Client: My target is a putative L-fucose mutarotase from Mobilicoccus, possibly just one domain of it: MLRHIPSVLSPDLVKALMEMGEGDEIVLGEAGLPAHSVHPQVLRADGVEIVDLLAAVLELMPLDMTSDEQVILLGDDDGNPPPSWERYEPLFAGDVEVAALPRAGFYENMVGAAVVVVTGTRERGSSIVLRKGALD

The starting design is an antibody Fv, with a heavy chain (HC) and a light chain (LC): VH: QVQLQQSGDDLVKPGASVKLSCKASGYTFTSRHMDWIKQRPGQGLEWIGRINPYNGEAYYNEIFKGKATLTVDISSSTAYIQLSSLSSEDSAVYFCARFELFNKRLDYWGQGTSVTVSS VL: DIQMTQSPASLSASVGETVTITCRTSGDIGSSVAWYQQKQGKSPQLLVYNAKNLADGVPSRFSGSGSVTQYTLKISSLQPEDFGNYYCQHDKRALLTFGGGTKVEIK

Predicted structure:
């Protein structure tokens, strides 16, 4: 255990966060996310909820404020955010830009992520993407 | 139903400070950001700043830095704006409005508080 | 900083007419535009967000359109309750800007 590292973060996830370059993306996925079929680097957090993992990741990982969007949600076909967004919104700074992708586009975007984390969250549409920025 | 109930109108002297309140109900206070907007008599809307009630972090329109200070009290679900060194240019109606980050909209507004600075 | 230039500053129209209010921006803001109605002595009320989406409870005679640097609020078949001021707004990176407003008066 290390000081200041949230206990919900596994050693492998901390390693992955450190290895991500600026502009790389991490996916925090609901339990049913088809991660293993579409991505070569999948970490498991089966007993952890996305909202708790998200809060912990945001304590350590800066967001890429040079990009158009720092956050991508799994939205509906009309581009609306999922119900889970209401619980995620307060974790973000007021200057963060957020987008939503329908399921097909979300999965397409996931192929290019640096790491995919599958969690214990069962709520449909709860998956979220974060884009890593530079420390300043 | 979401409601933003603002404090009563104030008459204040030049050079003084005033603190206005905005009490939220009908939703989880920390789940959304809160914005403050100024409107001088017969004039348009002017954005003052935004506060995240979850952590107290605030952002300001440059022209209001040093004039306005945004705070929150989570236990009472209340947002505050303090206006310092008041002058006649600060005479206006001040609105609080709930900001939704995804769609970038002010979806619910308080009724406004009129501040009159007596010359 | 994005500047928003709203036109016209005022207009007069009869009940049943269609009116158009334009908001031009100093740079590309995509779909990040909202529109508000403020009746005299009242708080603003959200009409449109994301350039084209009607807020809940807003009559379908209101419509928004536009992209890049030019955005439009259209009121089809103007009703007596549509009097007031209309404002466009954008936000990026916690910098929110309003247009100068358009006063809509009945003839």
């Amino acid at each position: 255990m290390l000081r200041h590292i949230p206990s919900v973060l596994s050693p492998d996830l901390v390693k992955a966060l450190m290895e991500m370059g600026e502009g790389d993306e991490i996916v925090l996925g609901e339990a049913g996310l088809p991660a293993h079929s579409v991505h070569p680097q999948v970490l498991r957090a089966d007993g952890v909820e996305i909202v708790d993992l998200l809060a912990a990741v945001l304590e350590l990982m800066p967001l890429d404020m040079t990009s158009d969007e720092q956050v991508i949600l799994l939205g509906d076909d009309d581009g609306n955010p999922p119900p889970s967004w209401e619980r995620y919104e307060p974790l973000f700074a007021g200057d963060v830009e957020v987008a939503a992708l329908p399921r097909a586009g979300f999965y397409e975007n996931m192929v290019g992520a640096a790491v995919v984390v599958v969690t214990g969250t069962r709520e449909r549409g709860s998956s979220i993407v974060l884009r890593k920025g530079a420390l300043d | 139903q979401v409601q933003l109930q603002q404090s009563g109108d104030d008459l204040v002297k030049p050079g003084a400070s005033v603190k206005l309140s905005c009490k939220a109900s009908g939703y989880t206070f920390t789940s959304r950001h809160m914005d403050w907007i100024k409107q001088r008599p017969g004039q348009g809307l002017e954005w003052i700043g935004r506060i995240n009630p979850y952590n107290g972090e605030a952002y300001y329109n440059e022209i209001f830095k040093g004039k306005a200070t945004l705070t929150v009290d989570i236990s009472s679900s209340t947002a505050y704006i303090q206006l310092s060194s008041l002058s006649s240019e600060d005479s206006a109606v001040y609105f609080c409005a709930r900001f939704e980050l995804f769609n970038k909209r002010l979806d619910y507004w308080g009724q406004g508080t009129s501040v009159t600075v007596s010359s | 900083d994005i500047q928003m230039t709203q036109s016209p500053a005022s207009l007069s129209a009869s009940v049943g007419e269609t009116v158009t209010i334009t908001c031009r921006t100093s740079g590309d803001i995509g779909s990040s535009v909202a529109w508000y109605q403020q009746k005299q002595g009242k708080s603003p009320q959200l009409l449109v967000y994301n350039a084209k989406n009607l807020a809940d409870g807003v009559p379908s005679r209101f419509s928004g359109s536009g992209s890049v640097t030019q955005y439009t609020l259209k009121i089809s078949s103007l009703q007596p309750e549509d009097f007031g001021n209309y404002y466009c707004q954008h936000d990026k990176r916690a910098l929110l800007t309003f247009g100068g407003g358009t006063k809509v008066e009945i003839k």

How does it sit on the target?

Consultant: All structures and binding outcomes here are computed predictions, not measurements. Numbering runs sequentially along each chain, not by an antibody scheme.

HC CDR-H3 lies between a target helix carrying Trp85 and Glu89 and a strand running from Val98 to Ala100. HC Arg32 forms a salt bridge with target Glu89, and HC Lys104 with target Glu97. CDR-H2 meets the target from Pro90 to Asp95, partly through backbone hydrogen bonds, while LC Arg93 reaches the target loop around Met65.

Client: What does HC F102L do, in CDR-H3?

Consultant: It scores below the starting design, which remains our baseline. HC Phe102 rests on a largely hydrophobic target patch of Leu73, Pro81, Trp85, Val98, Ala99 and Ala100. Leucine keeps most of these but loses Ala100, suggesting that it covers the patch less fully than the flat ring.

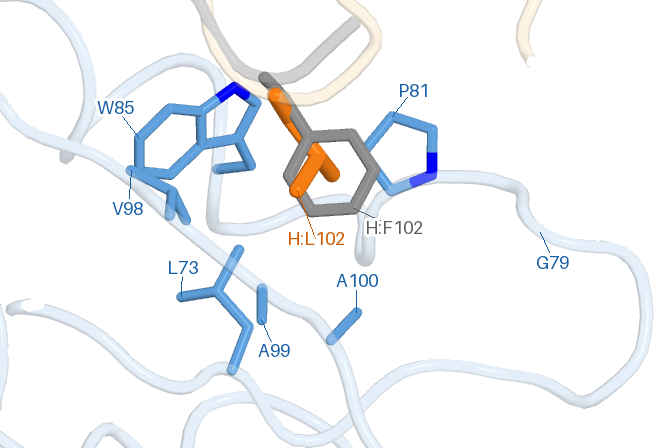
HC F102L near target Leu73, Pro81, Trp85 and Val98 to Ala100, with the old side chain gray, the new one orange and target residues blue. Dashes in these pictures mark polar contacts in a single prediction; the text goes by what most predictions agree on, which may be fewer bonds.

Client: And its neighbor, with HC L101Q?

Consultant: Predicted affinity is about the same, so leucine stays. HC Leu101 touches target Trp85, Glu89 and Gly94. Glutamine keeps the Glu89 contact, including a hydrogen bond from its own backbone, and trades the others for a hydrogen bond to the target Val96 backbone. The polar gain may offset the lost packing.

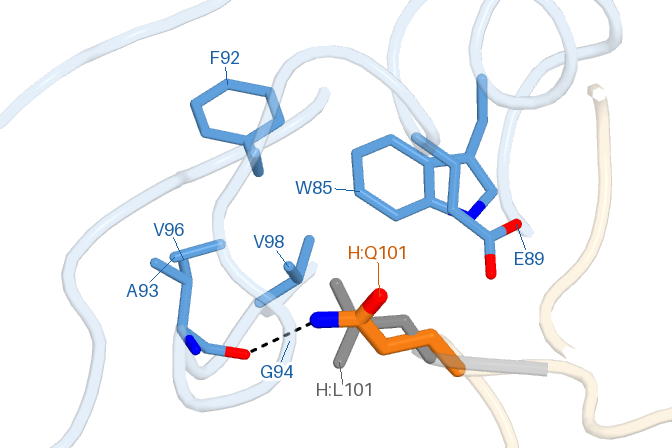
HC L101Q with target Trp85, Glu89, Gly94 and Val96.

Client: What about HC S31L, in CDR-H1, together with HC L101T?

Consultant: The calculation disfavors the pair, and neither is kept. HC Leu31 settles against target Glu86 and Pro90, which serine only grazes. HC Thr101 hydrogen-bonds to target Glu89 but gives up Trp85, Gly94 and the backbone bond to Glu89. HC Phe102 also loses target Trp85, and HC Asn52 its bond to target Pro90. A disturbed CDR-H3 is a plausible cause, though this step cannot separate the changes.

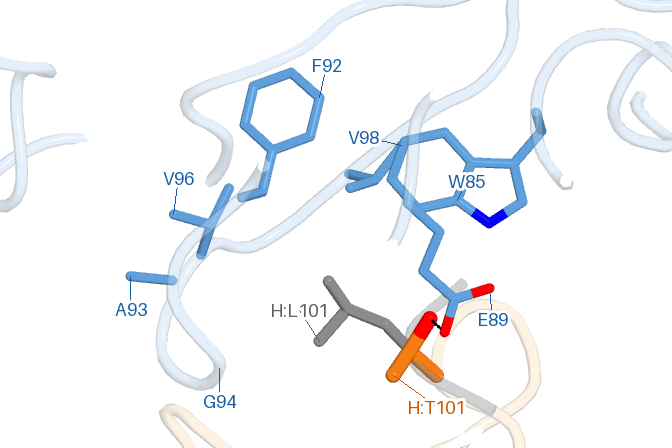
HC L101T with target Trp85, Glu89 and Gly94.

Client: How does HC Y54F fare, in CDR-H2?

Consultant: It ranks level with the baseline and is set aside. Either ring lies against Pro90 and Leu91 on the target helix, so the tyrosine hydroxyl appears to add little.

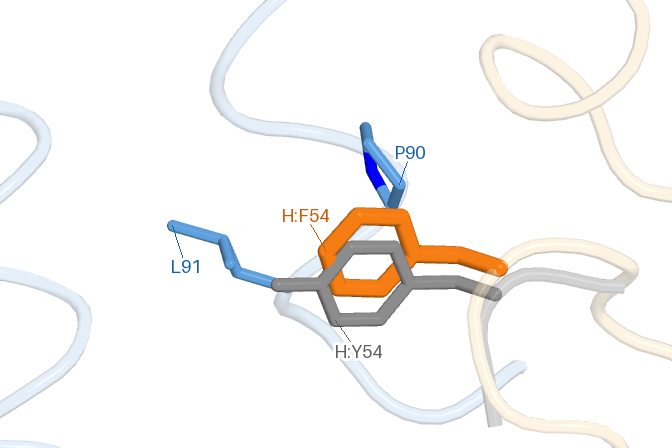
HC Y54F beside target Pro90 and Leu91.

Client: What happens with HC K104A, in CDR-H3?

Consultant: The modelled interaction gets weaker, so lysine stays. Its salt bridge with target Glu97 disappears, and alanine makes no lasting contact. LC Asp91 also sits near that glutamate, so the positive charge may help by easing the repulsion between them.

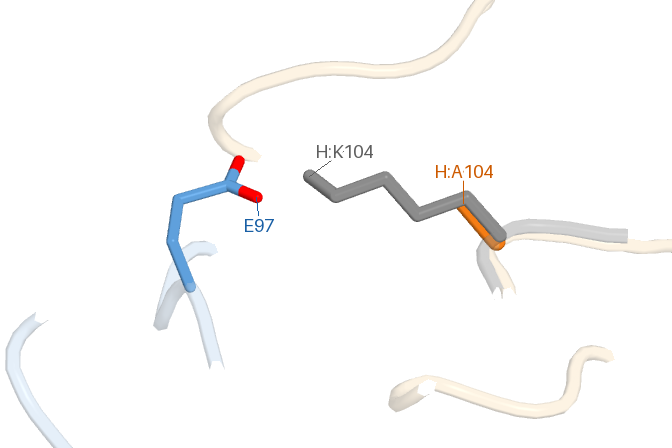
HC K104A and target Glu97.

Client: Suppose we put a positive charge in CDR-H1, with HC S31R?

Consultant: The calculation shows no real preference, and the baseline stands. Like serine, arginine only brushes target Glu86, Glu89 and Pro90, and it adds a glancing contact with Arg87. No steady salt bridge forms. Elsewhere, HC His33 gains a hydrogen bond to the target Phe92 backbone and HC Tyr59 one to target Asp95, without evident benefit.

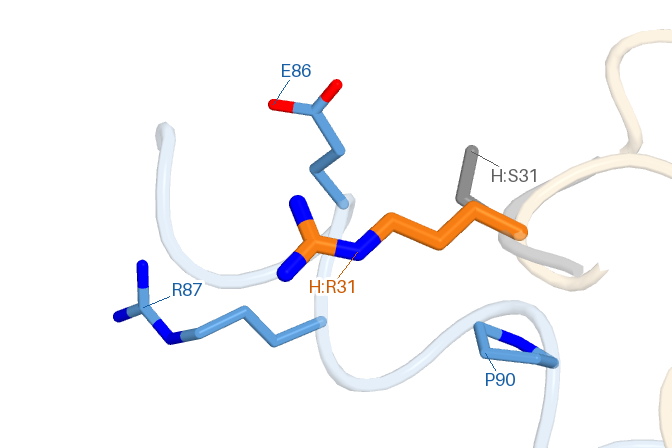
HC S31R near target Glu86, Arg87 and Pro90.

Client: What does HC F102I give?

Consultant: Predicted affinity decreases, and phenylalanine is retained. Isoleucine holds on to target Pro81, Trp85 and Val98 but loses Leu73, Ala99 and Ala100. It is hydrophobic too, but its shorter, branched shape seems unable to span the patch.

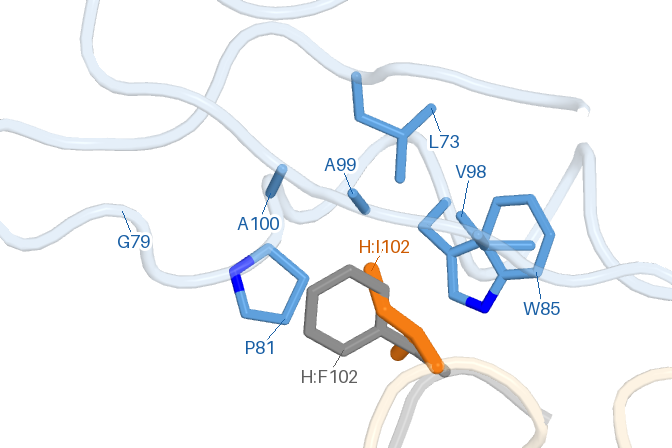
HC F102I with target Leu73, Pro81, Trp85 and Val98 to Ala100.

Client: And HC Y54W combined with HC E100D?

Consultant: Together they score about even with the baseline, so neither is adopted. Tryptophan keeps target Pro90 but not Leu91. In CDR-H3, the shorter aspartate loses the hydrogen bond that HC Glu100 makes to target Trp85, while still holding a negative charge near target Glu89. Those lost contacts seem to cost little overall, though each change's effect is unresolved.

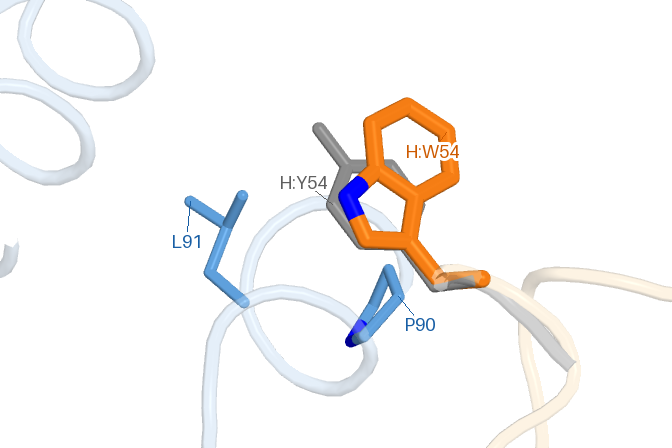
HC Y54W beside target Pro90 and Leu91.

Client: How about HC S31I?

Consultant: The modelled interaction is essentially unchanged, and serine stays. Isoleucine makes firmer contact with target Glu86, but a hydrocarbon side chain against a charged residue probably offers little.

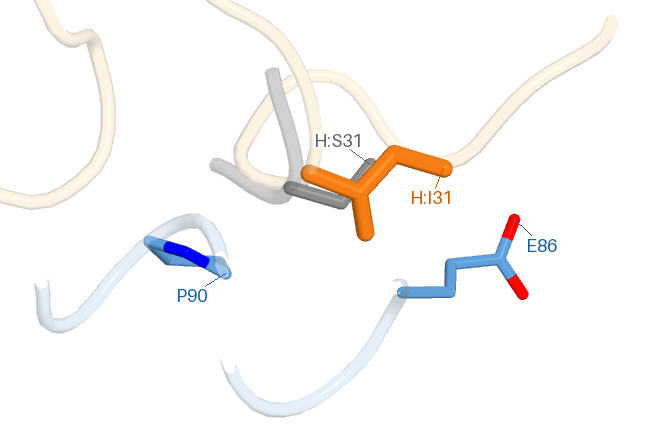
HC S31I near target Glu86 and Pro90.

Client: Where does HC F102V land?

Consultant: It ranks lower and is dropped. Like isoleucine, valine reaches only target Pro81, Trp85 and Val98. Leucine, isoleucine and valine all cover less of the patch than phenylalanine, which suggests that size and shape matter here beyond hydrophobicity.

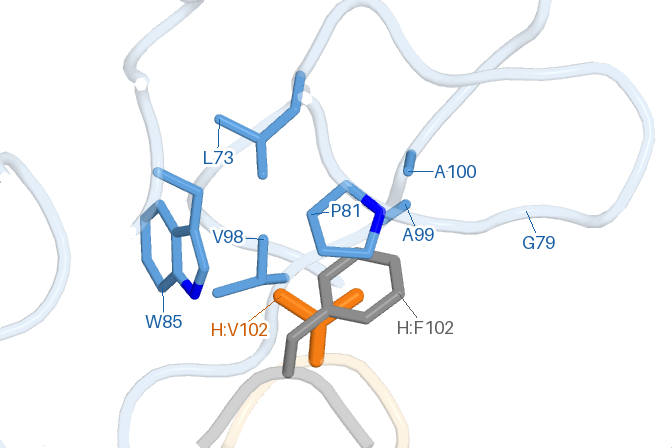
HC F102V with target Leu73, Pro81, Trp85 and Val98 to Ala100.

Client: What about HC R32K, in CDR-H1?

Consultant: Predicted affinity increases, making this the new baseline. Lysine preserves the salt bridge with target Glu89 and also lies closely against that residue, so its slimmer side chain may fit better. HC Tyr59 gains a hydrogen bond to target Asp95 as well, but that bond also appears with HC S31R, where it brings no gain.

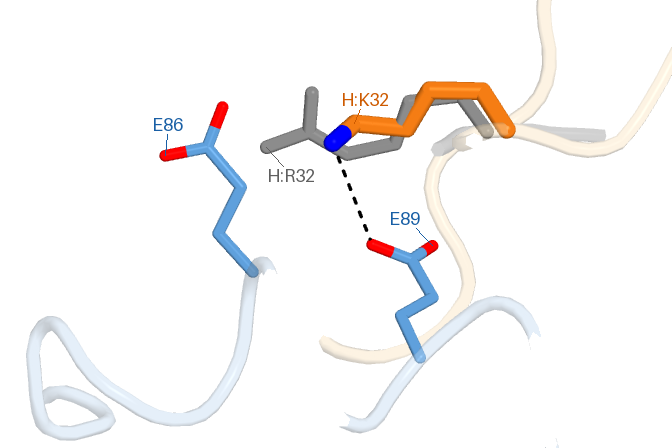
HC R32K with target Glu86 and Glu89.

Client: On that baseline, what does HC Y54M do?

Consultant: It scores much the same and is not carried forward. Methionine keeps target Pro90 and lets go of Leu91. A bulky side chain against the proline seems sufficient, whether aromatic or not.

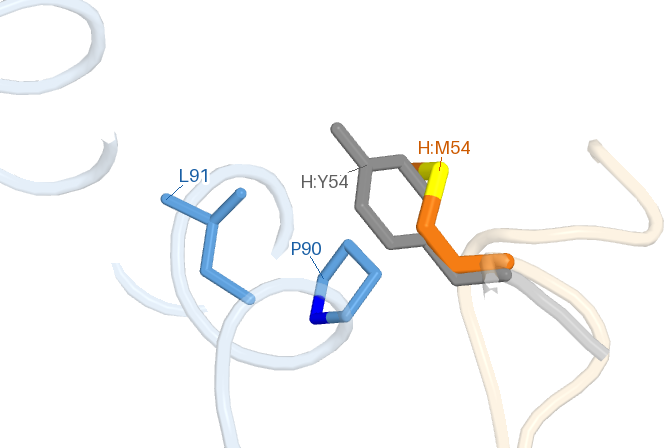
HC Y54M beside target Pro90 and Leu91.

Client: And HC N103F, in CDR-H3?

Consultant: This change is favored by the calculation and joins HC R32K in the baseline. Asparagine has no persistent target contact, whereas phenylalanine rests against target Pro81. Aromatic rings pair well with proline, and this one probably extends the hydrophobic contact made by neighboring HC Phe102.

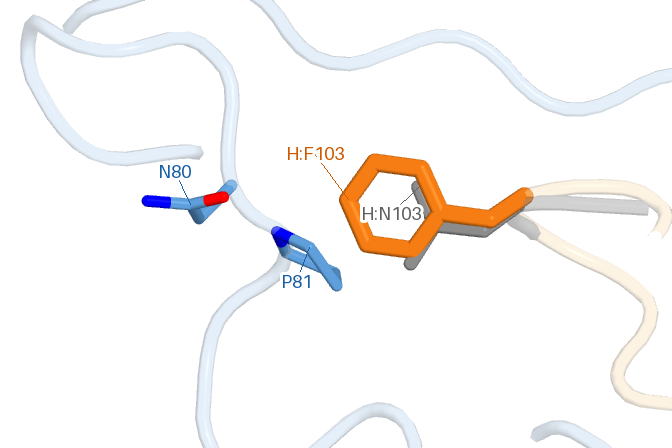
HC N103F near target Asn80 and Pro81.

Client: What if HC E100N comes with LC R93N, in CDR-L3?

Consultant: The ranking hardly moves, so the baseline is unaltered. HC Asn100 removes the negative charge near target Glu89 but loses the hydrogen bond to Trp85. LC Asn93 gives up arginine's hydrogen bonds to the target Met65 and Ser67 backbones, along with its packing. It bonds to the target Asp95 backbone instead, and its own backbone still bonds to Glu97. LC Lys92 also gains a salt bridge with target Asp68. Gains and losses may cancel.

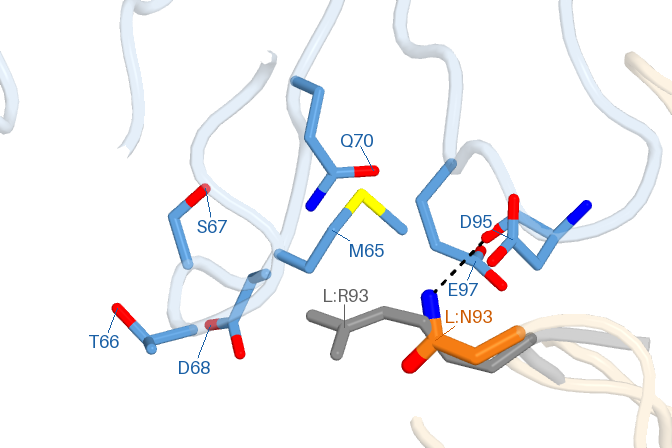
LC R93N with target Met65, Ser67, Asp68, Asp95 and Glu97.

Client: What comes of HC T30N, in CDR-H1?

Consultant: Predicted affinity holds steady, and threonine stays. Both side chains have only a fleeting contact with target Pro90, so the position appears peripheral.

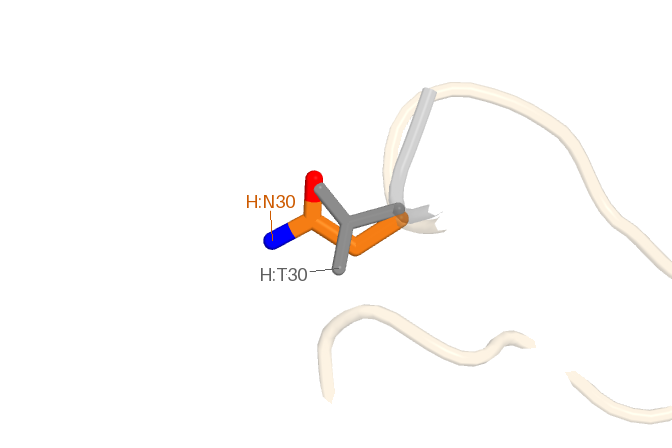
HC T30N, with no target residue close enough to be drawn.

Client: And HC Y59H, in CDR-H2, with LC S32K, in CDR-L1?

Consultant: The modelled interaction gets stronger, and both enter the baseline. HC His59 loses tyrosine's hydrogen bond to target Asp95 but lies against both Gly94 and Asp95. LC Lys32 reaches the target Val98 backbone with a hydrogen bond, where serine makes no steady contact. Nearby, HC Glu57 now touches target Ala93 and bonds to the Gly94 backbone, though it also approaches the like charge of Asp95. The added backbone bonds may explain the gain, but neither change can be credited alone.

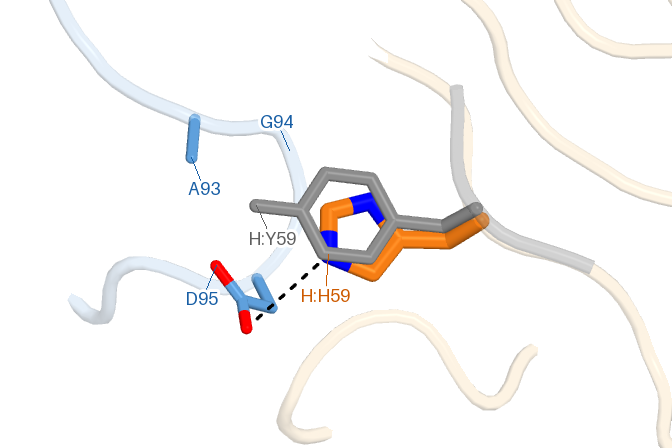
HC Y59H with target Ala93, Gly94 and Asp95.

Client: Which design is best overall?

Consultant: The one carrying HC R32K, HC Y59H, HC N103F and LC S32K. It ranks far higher than the start, and its interface is predicted with confidence.

Its sequence is: VH: QVQLQQSGDDLVKPGASVKLSCKASGYTFTSKHMDWIKQRPGQGLEWIGRINPYNGEAHYNEIFKGKATLTVDISSSTAYIQLSSLSSEDSAVYFCARFELFFKRLDYWGQGTSVTVSS VL: DIQMTQSPASLSASVGETVTITCRTSGDIGSKVAWYQQKQGKSPQLLVYNAKNLADGVPSRFSGSGSVTQYTLKISSLQPEDFGNYYCQHDKRALLTFGGGTKVEIK

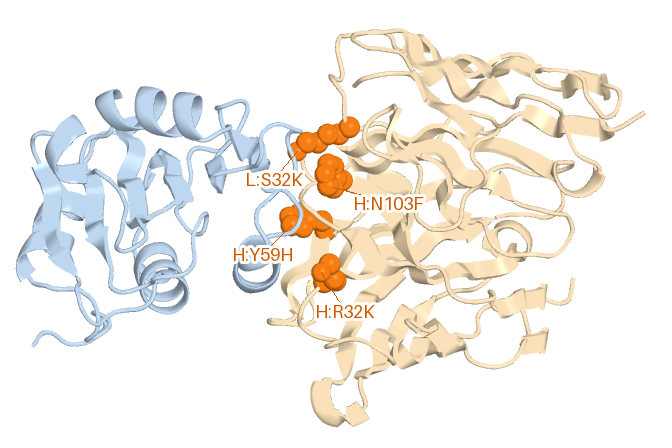
The whole final complex, with the target pale blue, the binder pale orange and side chains that differ from the start as orange spheres.

Client: So what does this target want from a binder?

Consultant: The predictions favor aromatic rings on its hydrophobic patch: HC Phe102 spanning target Leu73, Pro81, Trp85 and Val98 to Ala100, with HC Phe103 against Pro81. They also favor positive charges facing its glutamates, with HC Lys32 preferred over arginine at target Glu89, and HC Lys104 at target Glu97.

The target's exposed backbone offers further anchors. HC His33, Arg50, Asn52 and Glu57 hydrogen-bond along target Pro90 to Gly94, although none is varied here. LC Lys32, which bonds to target Val98, is favored in combination with HC His59.

There is latitude at HC 30 and 31, and HC 54 accepts several bulky side chains against target Pro90. HC 101 takes leucine or glutamine, but the calculation disfavors threonine there paired with HC Leu31. The clearest things to avoid, by these predictions, are smaller aliphatic side chains at HC 102 and stripping away the lysine at HC 104.